Researcher: The target is an MPN domain-containing protein from a eukaryote, possibly just one domain of it.

Target sequence: MDVVKAAQLSGRTLEKVVVHPLVLLSIVDHYNRVARDTRKRVVGVLLGTSSRGVVDVTNSYAVPFEEDDKDPRIWFLDHNYHESMFSMFKRINAKEHVVGWYSTGPKLKENDLDVHALFTNYVPNPVLVIIDVQPKELGIPTKAYYAVEEVKEVGVWSKMLEI

The starting minibinder has 78 residues: SEDSPRYQAALKRIERIVRRFARRRGFRERAIDRMVNYVRTEVRKKKMTADEVEALADKLQERAANGGFFGLFFNPLQ

The predicted pose of the binder on its target:
């Protein structure tokens, strides 16, 4: 899409996301402490650095989150907890900043675009990392996404694209 | 103003609305407690008057009755 390429001229589009193994383990631990044996997912914040289209995810923290099973418009993310944790982590390591958020999915959900928009307050193009913590096979399947806006006849639309 | 009976009554009304709505959706009690605390914190942060807290309670009641109870407190983009 030519519109996406034109938008890249003022800055780098996300080309690669590197998730450190300890971050993945922390997310699995979060799931196991809060949501194991449920159909619920967990979400949290990703911290790291970015340069030239590469996002290096070096840390994370859990954020309390609840959503309705049937109506994707109904969800709660504890924004005050997130802000408190961000302030604490920033004081510990000033080099790390919010690069995005994670979900244990295992797939994109309809409400993810709305949740994703929260993180544009912290970084212009946040990543969403989805981690399947209950795979049928060995390993931890991981996919990364970012949001794009498309100019269409009736307006500007947002959608998630896989990296 | 935070000590006024009207203000405190309006806050308790908001709490009841939030708890009823969230319980109907099967939210875990710990999450419901966080939702209530989030609302109380936002009301304090915005330094809302008793009149404003009452209006918020009315708005939340209407949104809960219409099947949509998110946005202002649960999705800050709305």
């Amino acid at each position: 899409m030519d519109v996406v390429k034109a938008a890249q001229l003022s800055g780098r589009t996300l080309e690669k996301v590197v998730v450190h193994p300890l971050v993945l383990l922390s997310i699995v631990d979060h799931y196991n402490r809060v949501a194991r044996d449920t159909r619920k997912r967990v979400v949290g914040v990703l911290l790291g650095t970015s340069s030239r289209g590469v996002v290096d995810v070096t840390n994370s923290y859990a954020v309390p989150f609840e959503e309705d099973d049937k109506d994707p418009r109904i969800w709660f993310l504890d924004h005050n907890y997130h802000e408190s944790m961000f302030s604490m982590f920033k004081r510990i390591n000033a080099k790390e900043h919010v690069v995005g958020w994670y979900s244990t999915g295992p797939k994109l959900k309809e409400n993810d675009l709305d949740v994703h928009a929260l993180f544009t307050n912290y970084v212009p193009n946040p990543v969403l990392v989805i981690i399947d913590v209950q795979p049928k096979e060995l390993g931890i399947p991981t996919k990364a996404y970012y949001a794009v806006e498309e100019v269409k006849e009736v307006g500007v639309w947002s959608k998630m694209l896989e990296i | 103003s935070e000590d006024s009976p009207r203000y405190q009554a309006a806050l308790k009304r908001i709490e009841r609305i939030v708890r009823r709505f969230a319980r109907r959706r099967g939210f875990r009690e710990r999450a419901i407690d966080r939702m209530v605390n989030y609302v109380r914190t936002e009301v304090r942060k915005k330094k809302m008057t008793a009149d404003e807290v009452e209006a918020l309670a009315d708005k939340l009641q209407e949104r809960a009755a219409n099947g949509g109870f998110f946005g202002l407190f649960f999705n800050p983009l709305q």

Where does it sit?

Modeller: On target strands carrying Glu66 and Trp75 to Leu77, nearby loop residues Ile74 and Asp78, and a helix beginning with His79 and Asn80. All structures and outcomes here are computed, and none rests on a measured affinity.

Researcher: The first design combines Y38S and F74Q. Binder Tyr38, in helix 2, packs against target Phe76, His79 and Asn80, and binder Phe74, in helix 4, against target Trp75 and Phe76. Does the pair favour or disfavour binding?

Modeller: It favours predicted binding, and becomes the running best. Ser38 keeps the Phe76 contact and hydrogen-bonds to Asn80, while Gln74 bonds to the backbone of Trp75 and Leu77. Polar groups may suit this strand edge, though neither mutation can be credited alone.

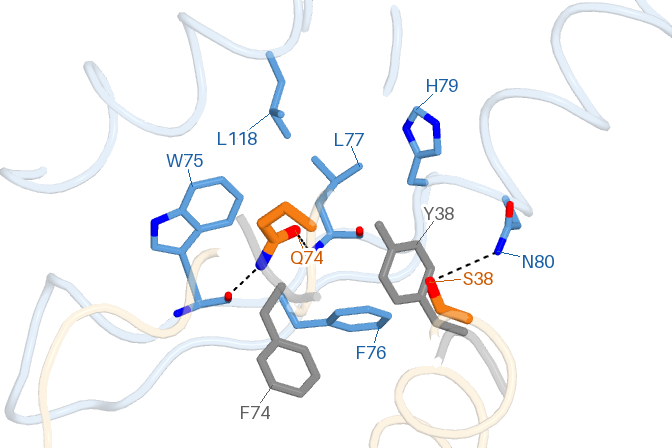
F74Q and Y38S beside target Trp75, Phe76, Leu77 and Asn80, with old side chains gray, new ones orange and target residues blue. Only one of the repeated predictions is pictured each time, with dashes for its possible hydrogen bonds; the text goes by what most predictions agree on, which may be fewer bonds.

Researcher: Next are R28L, E42M and K45D. Binder loop residue Arg28 touches target Val34 and Lys40 and forms a salt bridge with Glu66. In helix 2, Glu42 grazes target His79 and Asn80, while Lys45 bonds to Asn80 and pairs with Glu83. Would you expect the hold to loosen?

Modeller: Yes, greatly: no reliable pose is predicted, and the mutations are dropped. Lost salt bridges and an acid placed near Glu83 could contribute.

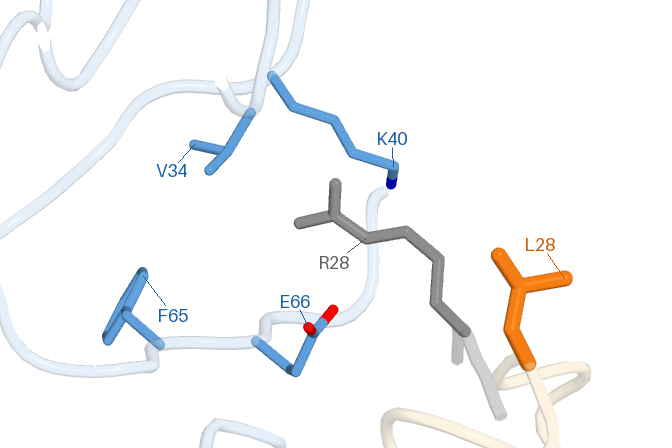
R28L with target Val34, Lys40, Phe65 and Glu66.

Researcher: Binder Met35, in helix 2, rests on target Phe76, which binder Phe73, in helix 4, only brushes. How does a design with M35Y and F73G rank against the running best?

Modeller: Far below in the predictions, with no dependable placement. Tyrosine might crowd Phe76, or glycine might destabilise helix 4.

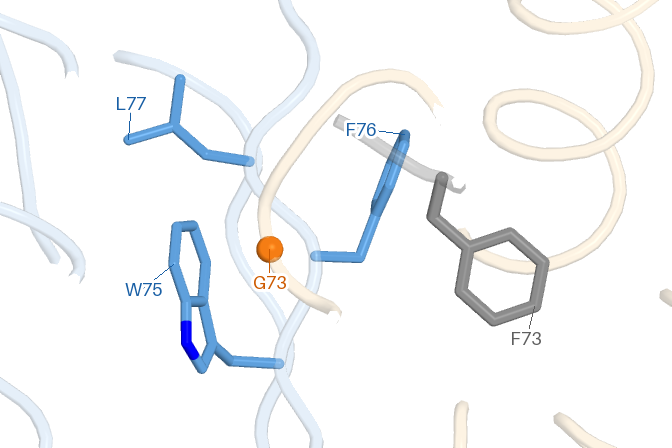
F73G, overlaid on the earlier design's pose, with target Trp75, Phe76 and Leu77.

Researcher: Take E42D alone, where the binder's glutamate hardly reaches target His79 and Asn80. Does it bind more or less avidly?

Modeller: More avidly, as modelled, so it is carried forward. Asp42 hydrogen-bonds to both residues, suggesting that the shorter side chain places its carboxylate better. Binder Arg28 meanwhile loses its contacts with target Val34 and Lys40.

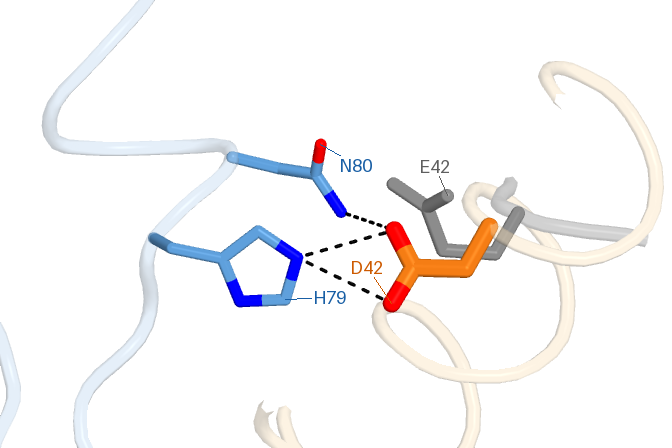
E42D with target His79 and Asn80.

Researcher: Binder Phe73 now packs against target Phe76. What is the binding outcome of F73L?

Modeller: A predicted improvement, and we keep it. Leu73 also packs against Phe76, and a few contacts elsewhere disappear. A smaller hydrophobic group may fit more comfortably, but the contacts don't show why.

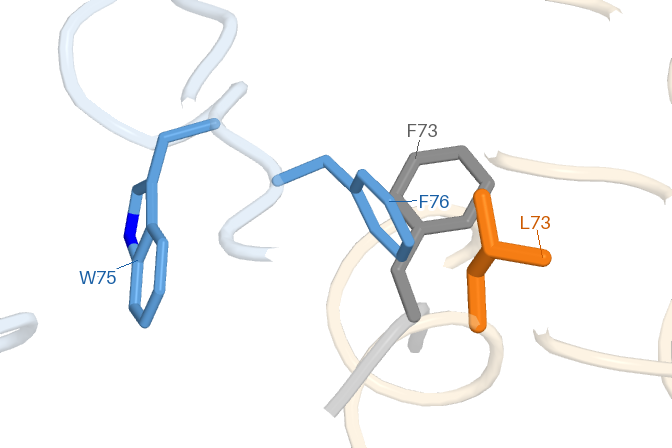
F73L with target Trp75 and Phe76.

Researcher: Binder Gly67 lies in a loop, without steady target contact. Does G67P favour binding?

Modeller: It neither favours nor disfavours predicted binding, so glycine stays. The proline touches target Arg73 and Ile74, but added contact need not bring a gain.

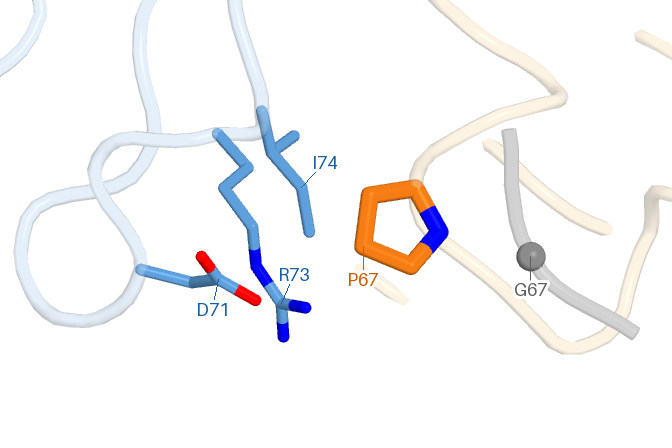
G67P with target Asp71, Arg73 and Ile74, the old binder overlaid on the new pose.

Researcher: Would L73M loosen the hold, given that binder Leu73 sits against target Phe76?

Modeller: No, the computed hold is about the same, and leucine remains. Methionine makes the same contact, so either nonaromatic hydrophobic side chain seems to serve.

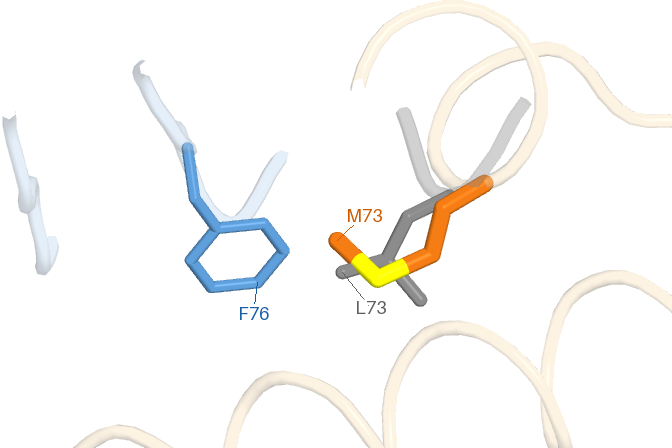
L73M with target Phe76.

Researcher: Binder Arg28 by now has no persistent target partner. Where does R28K rank?

Modeller: Above the running best in the predictions, so it takes over. Lys28 lies near the like charge of target Lys40, and binder Phe27 loses touch with target Glu67. Neither change explains the gain.

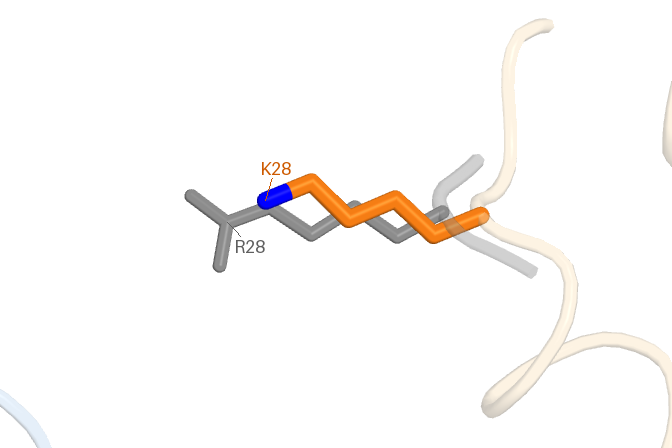
R28K, with no target residue near enough to draw.

Researcher: Now F21H in the binder's helix 1, M48A in a loop and L56V in helix 3. None of the old residues steadily touches the target. Is binding more or less avid?

Modeller: More avid, by prediction, and all three are kept. The new residues make no steady contact either. An effect through the binder's own fold is possible, but I can't assign it to any one mutation.

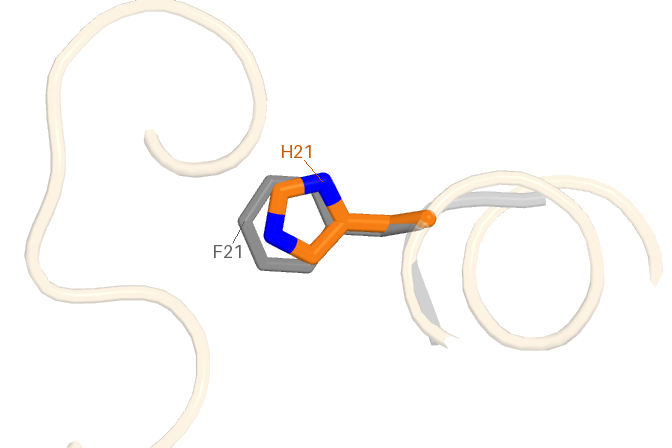
F21H, with no target residue within drawing range.

Researcher: Binder Ser38 packs against target Phe76, and its backbone bonds to Asn80. What comes of S38A?

Modeller: A large reduction in predicted binding, so serine stays. Alanine retains both contacts, which leaves the loss unexplained. The hydroxyl may matter in a way these contacts miss.

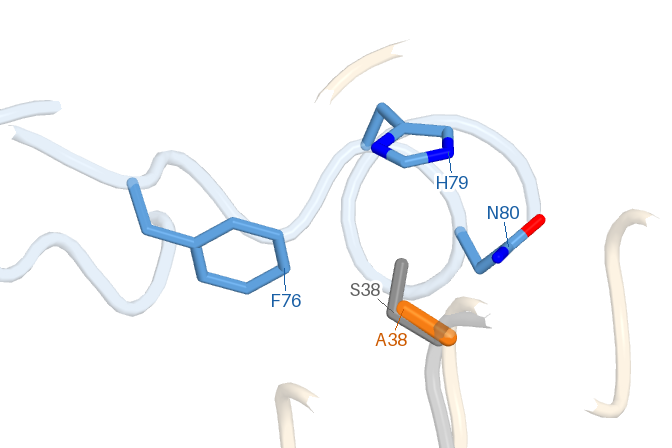
S38A with target Phe76, His79 and Asn80.

Researcher: Binder Phe70, in helix 4, leans on target Ile74. Does F70M favour or disfavour binding?

Modeller: It disfavours binding in the model and is set aside. Methionine reaches both Ile74 and Phe76, but a rigid ring may pack better here than a flexible chain.

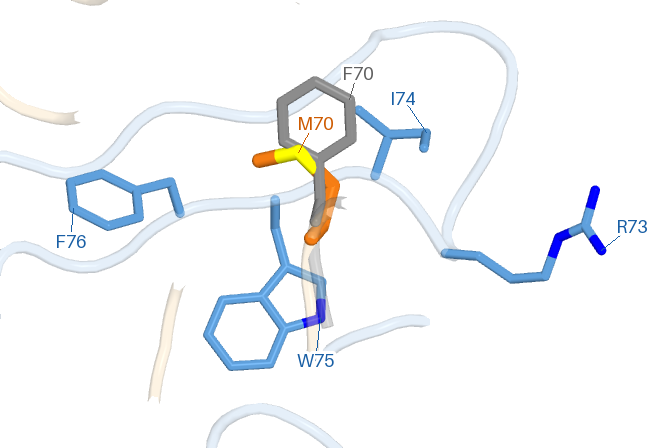
F70M with target Arg73, Ile74, Trp75 and Phe76.

Researcher: Consider R25I, D42L and Q74S. Binder Arg25, in helix 1, touches target Ile74, and Asp42 bonds to His79 and Asn80. Binder Gln74 packs against target Trp75 and Leu118 and bonds to His79 and the Leu77 backbone. Do these loosen the hold?

Modeller: Yes, the predicted hold is much looser, and none is kept. Ile25 still touches Ile74, but Leu42 merely packs against Asn80. Ser74 keeps the Leu77 bond while losing His79 and Leu118. Binder Lys46 also replaces Lys45 in pairing with target Glu83. The missing hydrogen bonds are a plausible cause, though the mutations aren't separated.

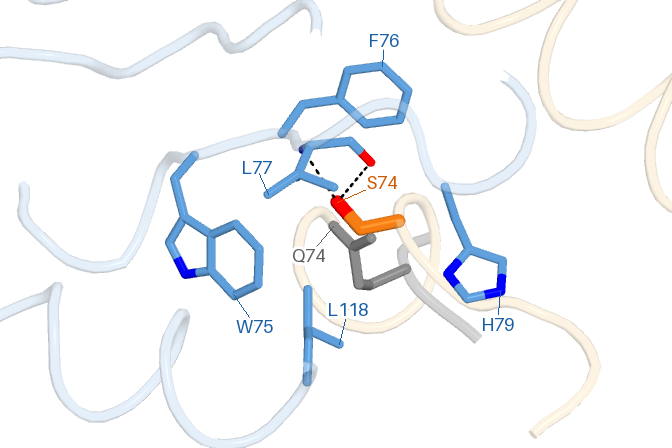
Q74S with target Trp75, Leu77, His79 and Leu118.

Researcher: Binder Met35 contacts target Glu66 and Phe76, and binder Leu73 also meets Phe76. How do M35K and L73Y together rank?

Modeller: Far below the running best, with no convincing predicted pose. Both bring polar groups to a hydrophobic contact, which may be the trouble, and either could be responsible.

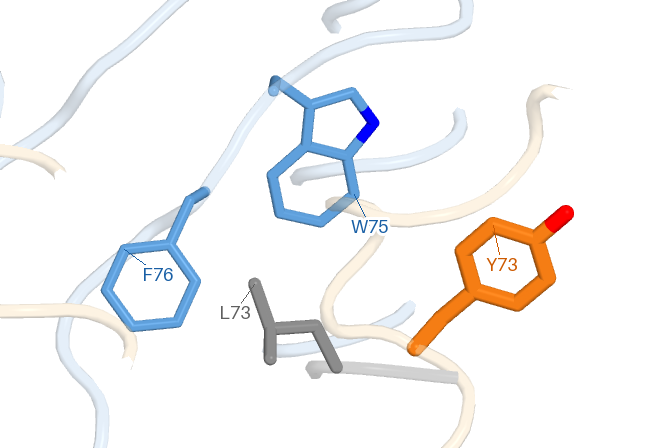
L73Y, overlaid on the earlier design's pose, with target Trp75 and Phe76.

Researcher: Binder Val18, in helix 1, has no steady target contact, while Asp42 bonds to target His79 and Asn80. Do V18I and D42Q make binding more or less avid?

Modeller: Much less avid, as computed, so both are dropped. Neither new residue holds a target contact, and the bonds from binder Lys45 to Asn80 and Gln74 to Leu77 vanish too. Glutamine, as long as the earlier glutamate and uncharged, may fit this polar spot poorly.

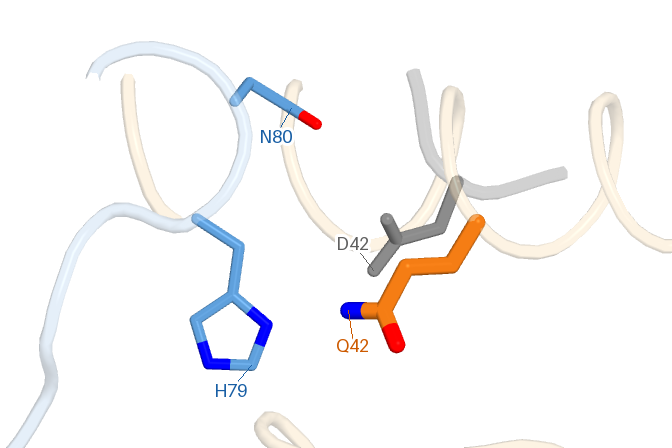
D42Q with target His79 and Asn80.

Researcher: Back to binder Ser38, against target Phe76 and Asn80. What is the outcome of S38R?

Modeller: A large predicted reduction, with no trustworthy pose, so it isn't adopted. Arginine may be too bulky or wrongly charged here, although size alone can't account for the alanine result.

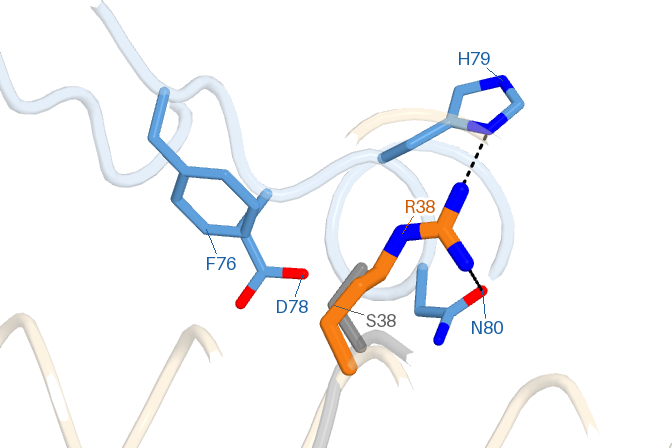
S38R with target Phe76, Asp78, His79 and Asn80.

Researcher: And V18I alone, where the binder's valine has no lasting target contact? Does it favour binding?

Modeller: It makes no real difference to predicted binding, and valine stays. Ile18 gains no contact, and binder Gln74 loses its bond to target His79. This points to D42Q as the main cause of the earlier pair's loss.

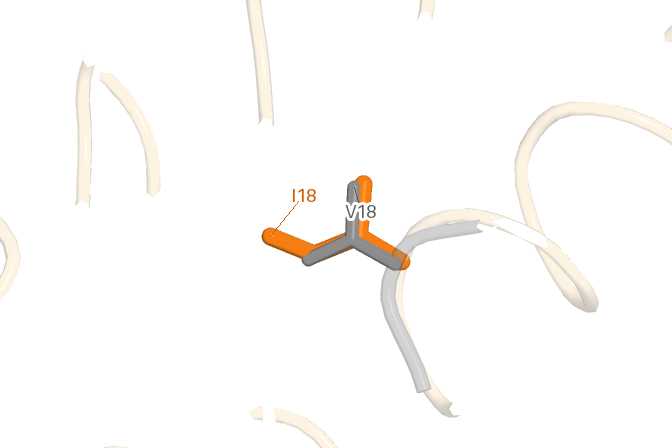
V18I, with no target residue close enough to show.

Researcher: Which design comes out best overall?

Modeller: The one carrying F21H, R28K, Y38S, E42D, M48A, L56V, F73L and F74Q. It has a confidently modelled interface and is predicted to bind far better than the start.

Final sequence: SEDSPRYQAALKRIERIVRRHARRRGFKERAIDRMVNSVRTDVRKKKATADEVEAVADKLQERAANGGFFGLLQNPLQ

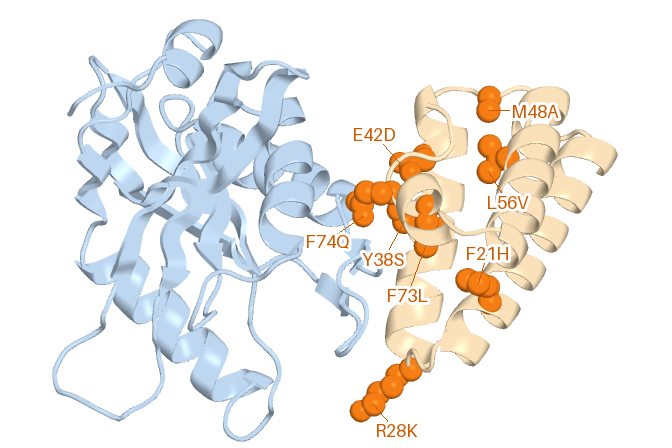
The final complex, target pale blue and binder pale orange, with side chains that differ from the start as orange spheres.

Researcher: So what does this target want from a binder?

Modeller: The predictions favour hydrophobic cover for target Ile74 and Phe76: phenylalanine at binder position 70, leucine or methionine at 73, and the retained Phe27 and Met35. Around target His79 and Asn80 they favour short polar side chains, binder Ser38 and Asp42, with Gln74 reaching the Leu77 backbone, though that glutamine is never changed alone. Salt bridges from binder Arg34 to target Asp78 and binder Lys45 to target Glu83 complete the modelled interface.

The predictions argue against alanine or arginine at binder position 38, glutamate or glutamine at 42, and methionine at 70. Changing 35 and 73 together to lysine and tyrosine, or to tyrosine and glycine, also fares badly, without showing which position is to blame.